# Mutating a minibinder against an Ammoniphilus hemerythrin domain

The target was a hemerythrin domain-containing protein from an unclassified Ammoniphilus, possibly a single domain of it: MGKREGTMNITDSFALFLEQHEQIKATAKEAQLALERIKSTGNVEGYQEVLDKLVKLKAELMEHSRQEEEVIVPLVEKMYHSPEMAHYVEDEHVQMEEDLLAIKKQLRMHISEEREQLDEEVFVKTKRFLTQTVTHIFEEESGLFPMLRGYLLQMEK

The starting binder had 83 residues: QNGFFLRLRIEEDDDGRLVARALVASPNSKNIIKLRFKLKGIDEDTVLEIAKDIHEVLREVLDNDASEDEIVKRVRKVFKFYQ

The site was largely helical. The binder's strands and loops lay against target residues including Tyr80, Tyr88, Glu92 and Glu139, while its first helix ran from target Lys127 and Arg128 to Phe138. All structures and effects described here were computed, not measured.

## Glu44 to Lys

Glu44, in the binder's first helix, formed a salt bridge with target Arg128 and rested against Val124 and Lys127. Against the target, Lys here made for a worse predicted binder and was dropped. It touched only target Val124, probably because its positive charge was repelled by the basic pair.

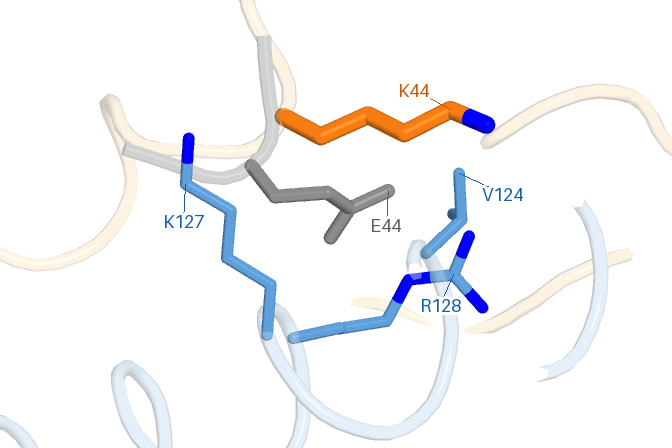
Glu44 to Lys near target Val124, Lys127 and Arg128, with the old side chain gray, the new one orange and target residues blue. These views use one predicted model apiece and draw its polar contacts as dashes; the text follows the consensus of the predictions, so the two can differ.

## Ile10 to Asn, Asp45 to Pro and Lys52 to Leu

Ile10, in the first strand, made a backbone hydrogen bond to target Gln132. In the first helix, Asp45 paired with target Lys127, and Lys52 lay against target Phe138. Built from the starting design, this mutant was predicted to bind far more weakly and was discarded. It could not be placed reliably on the target. Proline cannot form a salt bridge and can disturb helices, but any of the mutations might have been responsible.

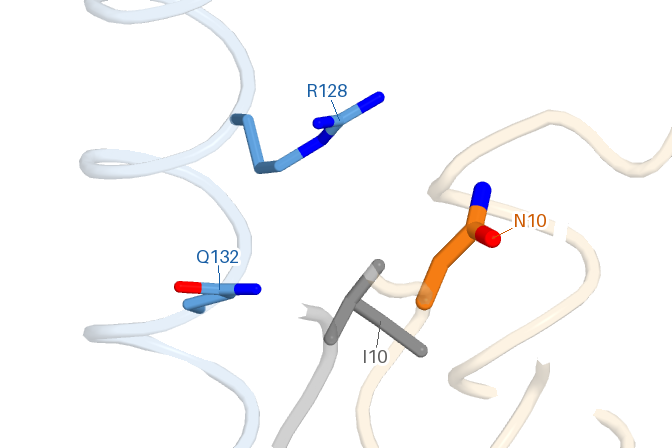
Ile10 to Asn beside target Arg128 and Gln132.

## Phe5 to Val

Phe5, in the first strand, packed against target Tyr88. With Val, the modelled interface was worse than that of the best design so far, which was kept. Val touched target Met85 and Met147 instead, and binder Phe4 lost its backbone hydrogen bond to target Gly143. The smaller side chain probably could not replace the ring against Tyr88.

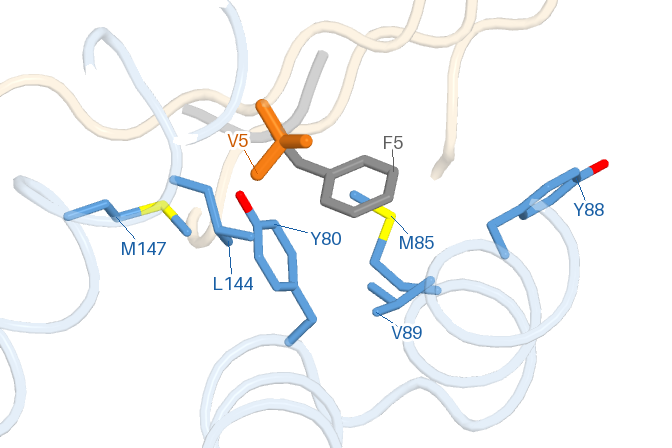
Phe5 to Val among target Met85, Tyr88, Leu144 and Met147.

## Ser26 to Thr

The loop residue Ser26 hydrogen-bonded through its backbone to target Tyr80. Thr made for a better predicted binder, and the mutant became the best design so far. The bond persisted, while binder Arg21, Pro27 and Lys34 gained contacts with target Glu92, Met79 and Tyr88, respectively. Threonine's branched side chain may have steadied the loop and so helped to seat its neighbours.

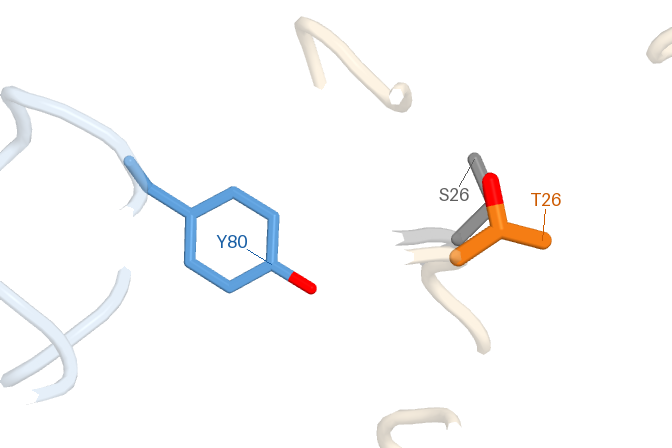
Ser26 to Thr beside target Tyr80.

## Ile32 to Pro

Ile32, in a loop, nestled against target Met85 and Tyr88. The Pro mutant, built from the Thr26 design, was predicted to be neither stronger nor weaker and was not retained. Proline kept both contacts, suggesting that another compact nonpolar residue could serve here, although binder Arg7 and Arg21 lost salt bridges to target Glu140 and Glu92.

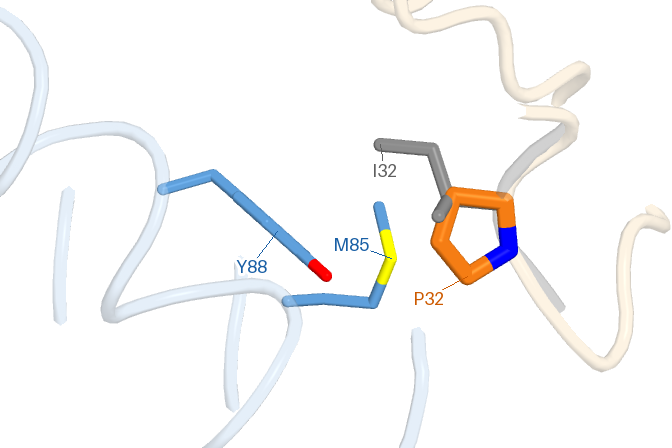
Ile32 to Pro against target Met85 and Tyr88.

## Arg21 to Lys

Arg21, in the second strand, formed a salt bridge with target Glu92. With Lys, the modelled interface was about equal to that of the best design so far, and Arg stayed. Lys made no lasting target contact, so this bridge apparently contributed little.

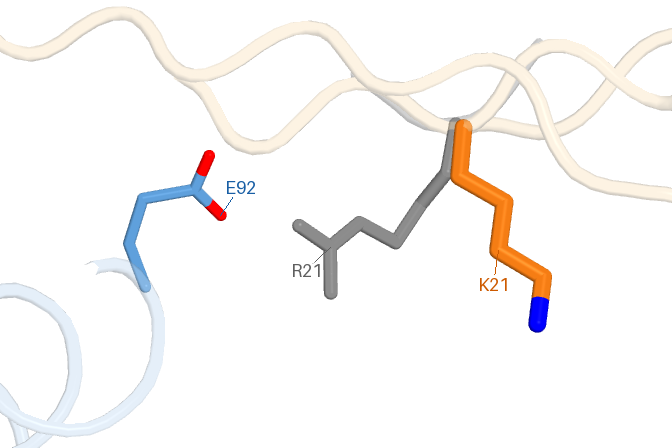
Arg21 to Lys near target Glu92.

## Asn2 to Asp and Val72 to Lys

Asn2, in the N-terminal loop, only grazed target Pro146, and Val72, in the second helix, had no stable partner on the target. The mutations left predicted binding essentially unchanged and were not kept. Asp2 brushed target Pro146 and Met147, while Lys72 remained unengaged. Both positions were probably too peripheral for the new charges to matter.

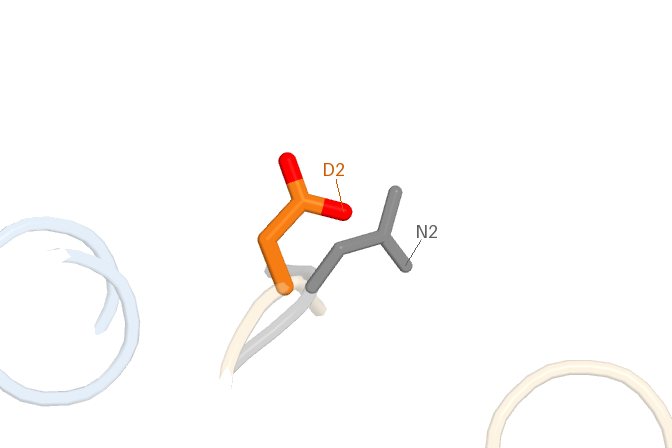
Asn2 to Asp, with no target residue near enough to draw.

## Phe5 to Tyr and Leu6 to Ile

In the first strand, Phe5 lay against target Tyr88 and Leu6 against target Glu139. Built from the best design so far, this mutant was the weaker predicted binder and was set aside. Tyr5 met target Leu144 instead of Tyr88, Ile6 stayed on Glu139, and binder Gln1 left target Gly150. Either the shifted ring or the altered branching at position 6 could have worsened the fit.

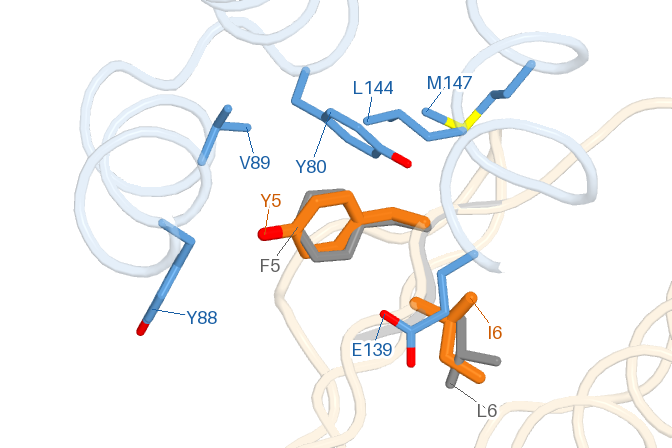
Phe5 to Tyr and Leu6 to Ile among target Tyr88, Glu139 and Leu144.

## Gln1 to Val, Phe4 to Met and Glu44 to Phe

At the N-terminus, Gln1 touched target Gly150, and Phe4 made backbone hydrogen bonds with target Gly143 and Leu144. Glu44 paired with target Arg128. The modelled interface was worse than that of the best design so far, so the mutant was dropped. Val1 lost contact, while Met4 preserved the backbone bonds. Phe44 packed against target Val124 and Arg128 without a salt bridge. As with Lys44, losing the acid was a plausible cause, though here it was not isolated.

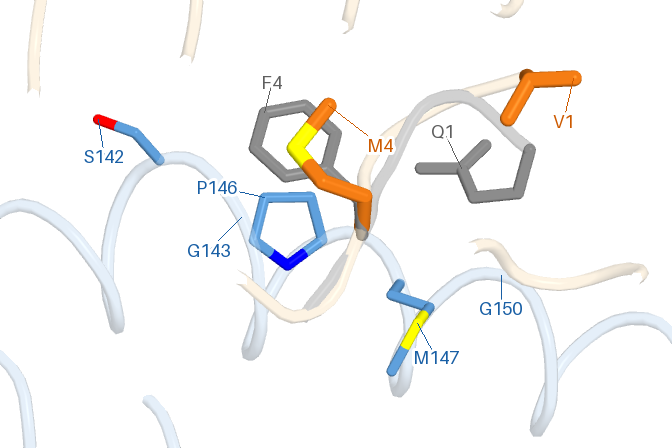
Phe4 to Met and Gln1 to Val near target Gly143, Pro146 and Gly150.

## Arg9 to Gly and Lys52 to Phe

Arg9, in the first strand, lay along target Gln95, and Lys52 rested on target Phe138. Together the mutations made for a far worse predicted binder and were rejected. Gly9 only skimmed target Gln132, whereas Phe52 still met Phe138. Glycine removed a long side chain and may have loosened the strand, but Phe52 could also have contributed.

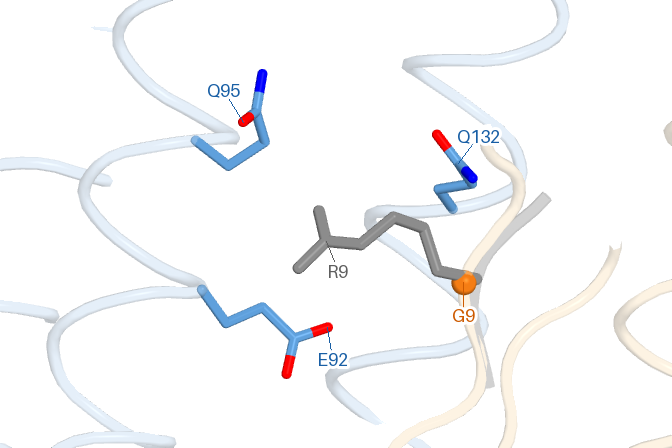
Arg9 to Gly near target Glu92, Gln95 and Gln132.

## Leu8 to Lys, Leu18 to Tyr and Lys34 to Arg

These positions lay in successive strands. Leu8 made a backbone hydrogen bond to target Glu139, Leu18 grazed target Arg128, and Lys34 hydrogen-bonded to target Tyr88. The mutant was predicted to be much weaker than the best design so far and was not kept. Lys8 traded the backbone bond for a salt bridge with Glu139, Tyr18 remained marginal, and Arg34 kept Tyr88 while pairing with target Glu84. The new bridges perhaps could not offset the lost backbone bond or a disturbed binder fold.

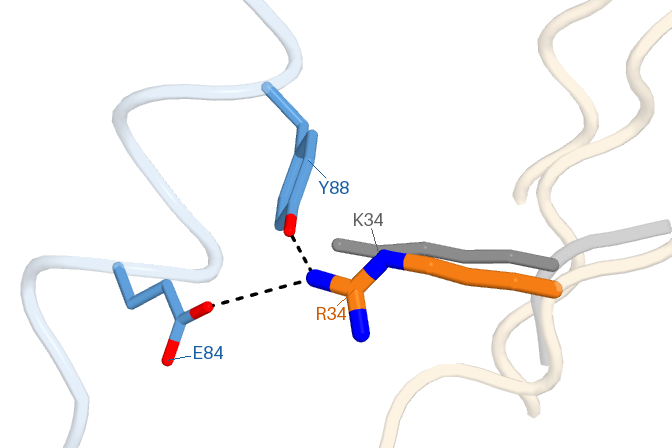
Lys34 to Arg beside target Glu84 and Tyr88.

## Phe5 to Tyr, Ala25 to Phe and Asn31 to Arg

Phe5 packed against target Tyr88, Ala25 in the second strand touched target Tyr80, and the loop residue Asn31 brushed target Met85. The modelled interface was better than that of the best design so far, and all three mutations were carried forward.

Tyr5 now lay against target Glu139, Gly143, Leu144 and Met147, Phe25 met Tyr88, and Arg31 only grazed Tyr80. Binder Arg7 gained a salt bridge to target Glu92 and a hydrogen bond to the Tyr88 backbone, although binder Phe4 lost its hold on Gly143. Tyr5 had also left Tyr88 in the weaker Ile6 mutant, so Phe25 may have helped by filling the vacancy. No mutant separated their contributions.

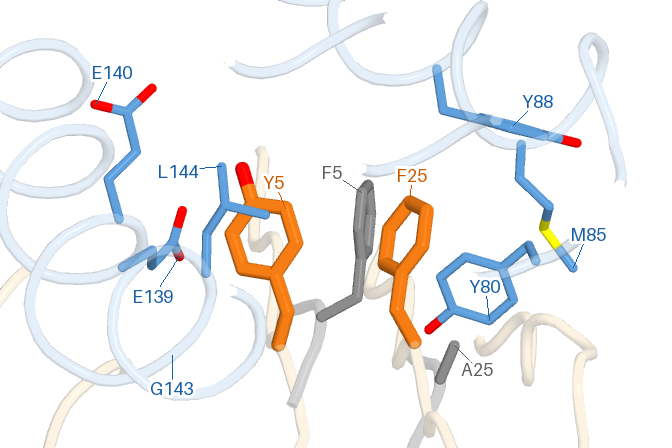
Phe5 to Tyr and Ala25 to Phe among target Tyr80, Tyr88, Glu139 and Leu144.

## Arg9 to Leu and Ala51 to Trp

Arg9 now lay along target Gln95 and paired with Asp99, while Ala51, in the first helix, sat against target Phe138. The mutations made for a far worse predicted binder and were discarded. No dependable bound arrangement emerged. Leucine could not pair with Asp99, and tryptophan may have crowded the helix away from Phe138; either could explain the result.

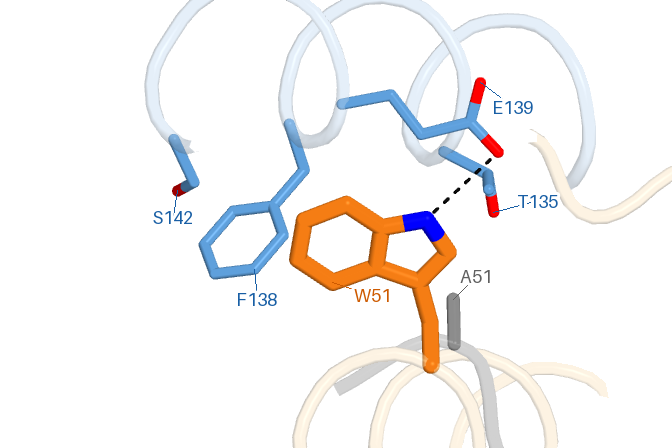
Ala51 to Trp near target Thr135, Phe138, Glu139 and Ser142.

## Arg7 to Phe, Arg9 to Ala and Pro27 to Leu

Arg7 engaged target Glu92 and the Tyr88 backbone, Arg9 engaged target Gln95 and Asp99, and the loop residue Pro27 touched target Met79 and Met147. Built from the best design so far, this mutant was the weaker predicted binder and was dropped. Phe7 merely rested on Glu92, Ala9 lost both partners, and Leu27 kept both methionines. Removing two positive charges opposite target acids was the likeliest cause.

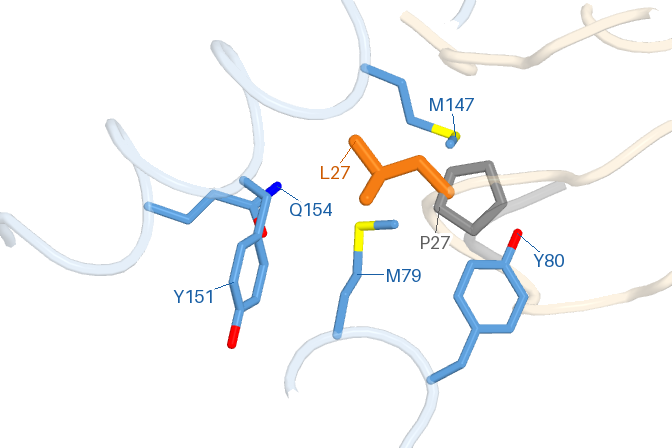
Pro27 to Leu near target Met79, Met147 and Tyr151.

## Pro27 to Met

Pro27 packed against target Met79 and Met147. With Met, the modelled interface roughly matched that of the best design so far, and Pro was kept. The new side chain retained target Met147 and exchanged Met79 for Tyr151, apparently an even trade of nonpolar contacts.

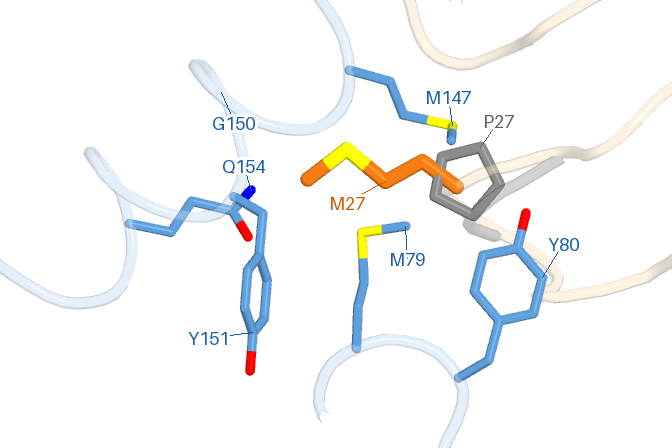
Pro27 to Met near target Met79, Met147 and Tyr151.

## Glu12 to Asp and Thr46 to Asp

Glu12, in the first strand, by now only brushed target Arg128, and Thr46, in the first helix, made no sustained target contact. The mutations made for a better predicted binder, and both were kept. Asp12 formed a salt bridge with Arg128, while Asp46 remained without a partner and binder Pro27 and Lys30 drew away from target Met79. The shorter acid may have met Arg128 more squarely, though added negative charge at position 46 could also have helped.

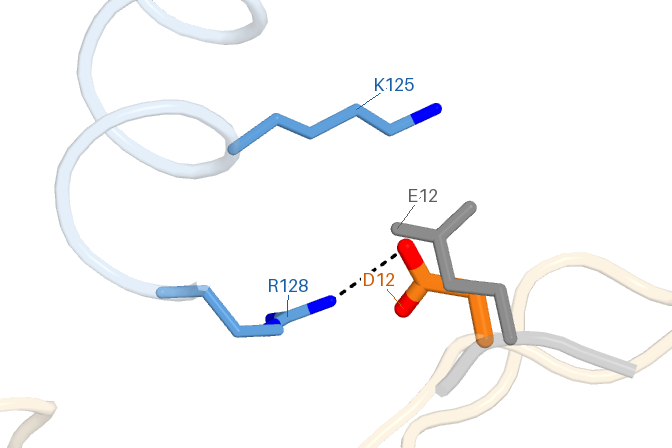
Glu12 to Asp near target Lys125 and Arg128.

## The resulting design

The best design overall carried Tyr5, Asp12, Phe25, Thr26, Arg31 and Asp46. It was predicted to bind far better than the starting design, with a confidently modelled interface.

Its sequence was: QNGFYLRLRIEDDDDGRLVARALVFTPNSKRIIKLRFKLKGIDEDDVLEIAKDIHEVLREVLDNDASEDEIVKRVRKVFKFYQ

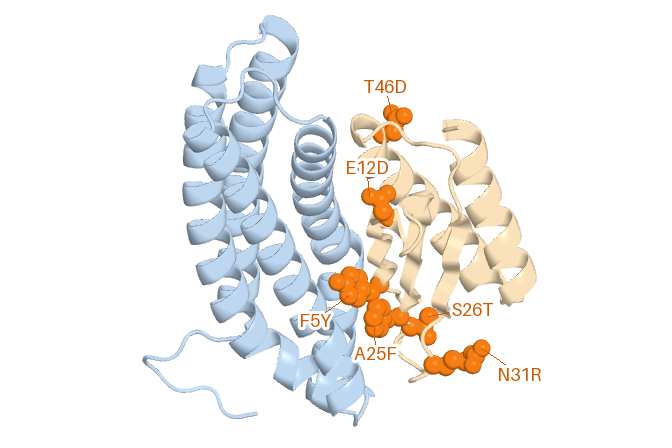
The final complex, with the target pale blue, the binder pale orange and side chains that differ from the start as orange spheres.

## What the target favors

The predictions favored matched charges: binder acids at positions 12, 44 and 45 facing target Arg128 and Lys127, and arginines at 7 and 9 facing target Glu92 and Asp99. Every mutant that replaced Glu44 or Arg9 fared worse, although only Glu44 was changed alone.

They also favored nonpolar cover for target Met85, Tyr88, Leu144 and Met147, supplied by binder rings at 5 and 25 together with Leu23, Pro27 and Ile32. Binder Thr26 was preferred to Ser beside target Tyr80, and the backbone at binder positions 8 and 10 bonded to target Glu139 and Gln132. Binder Leu48, Ala51, Lys52 and His55 surrounded target Phe138.

The clearest changes to avoid were Lys at binder position 44 and Val at 5. Proline at 45, Lys at 8, Trp at 51 and nonpolar residues at 52 were suspect, but appeared only in combinations. Positions 2, 21, 27, 32 and 72 each accepted a substitution with little change in predicted binding.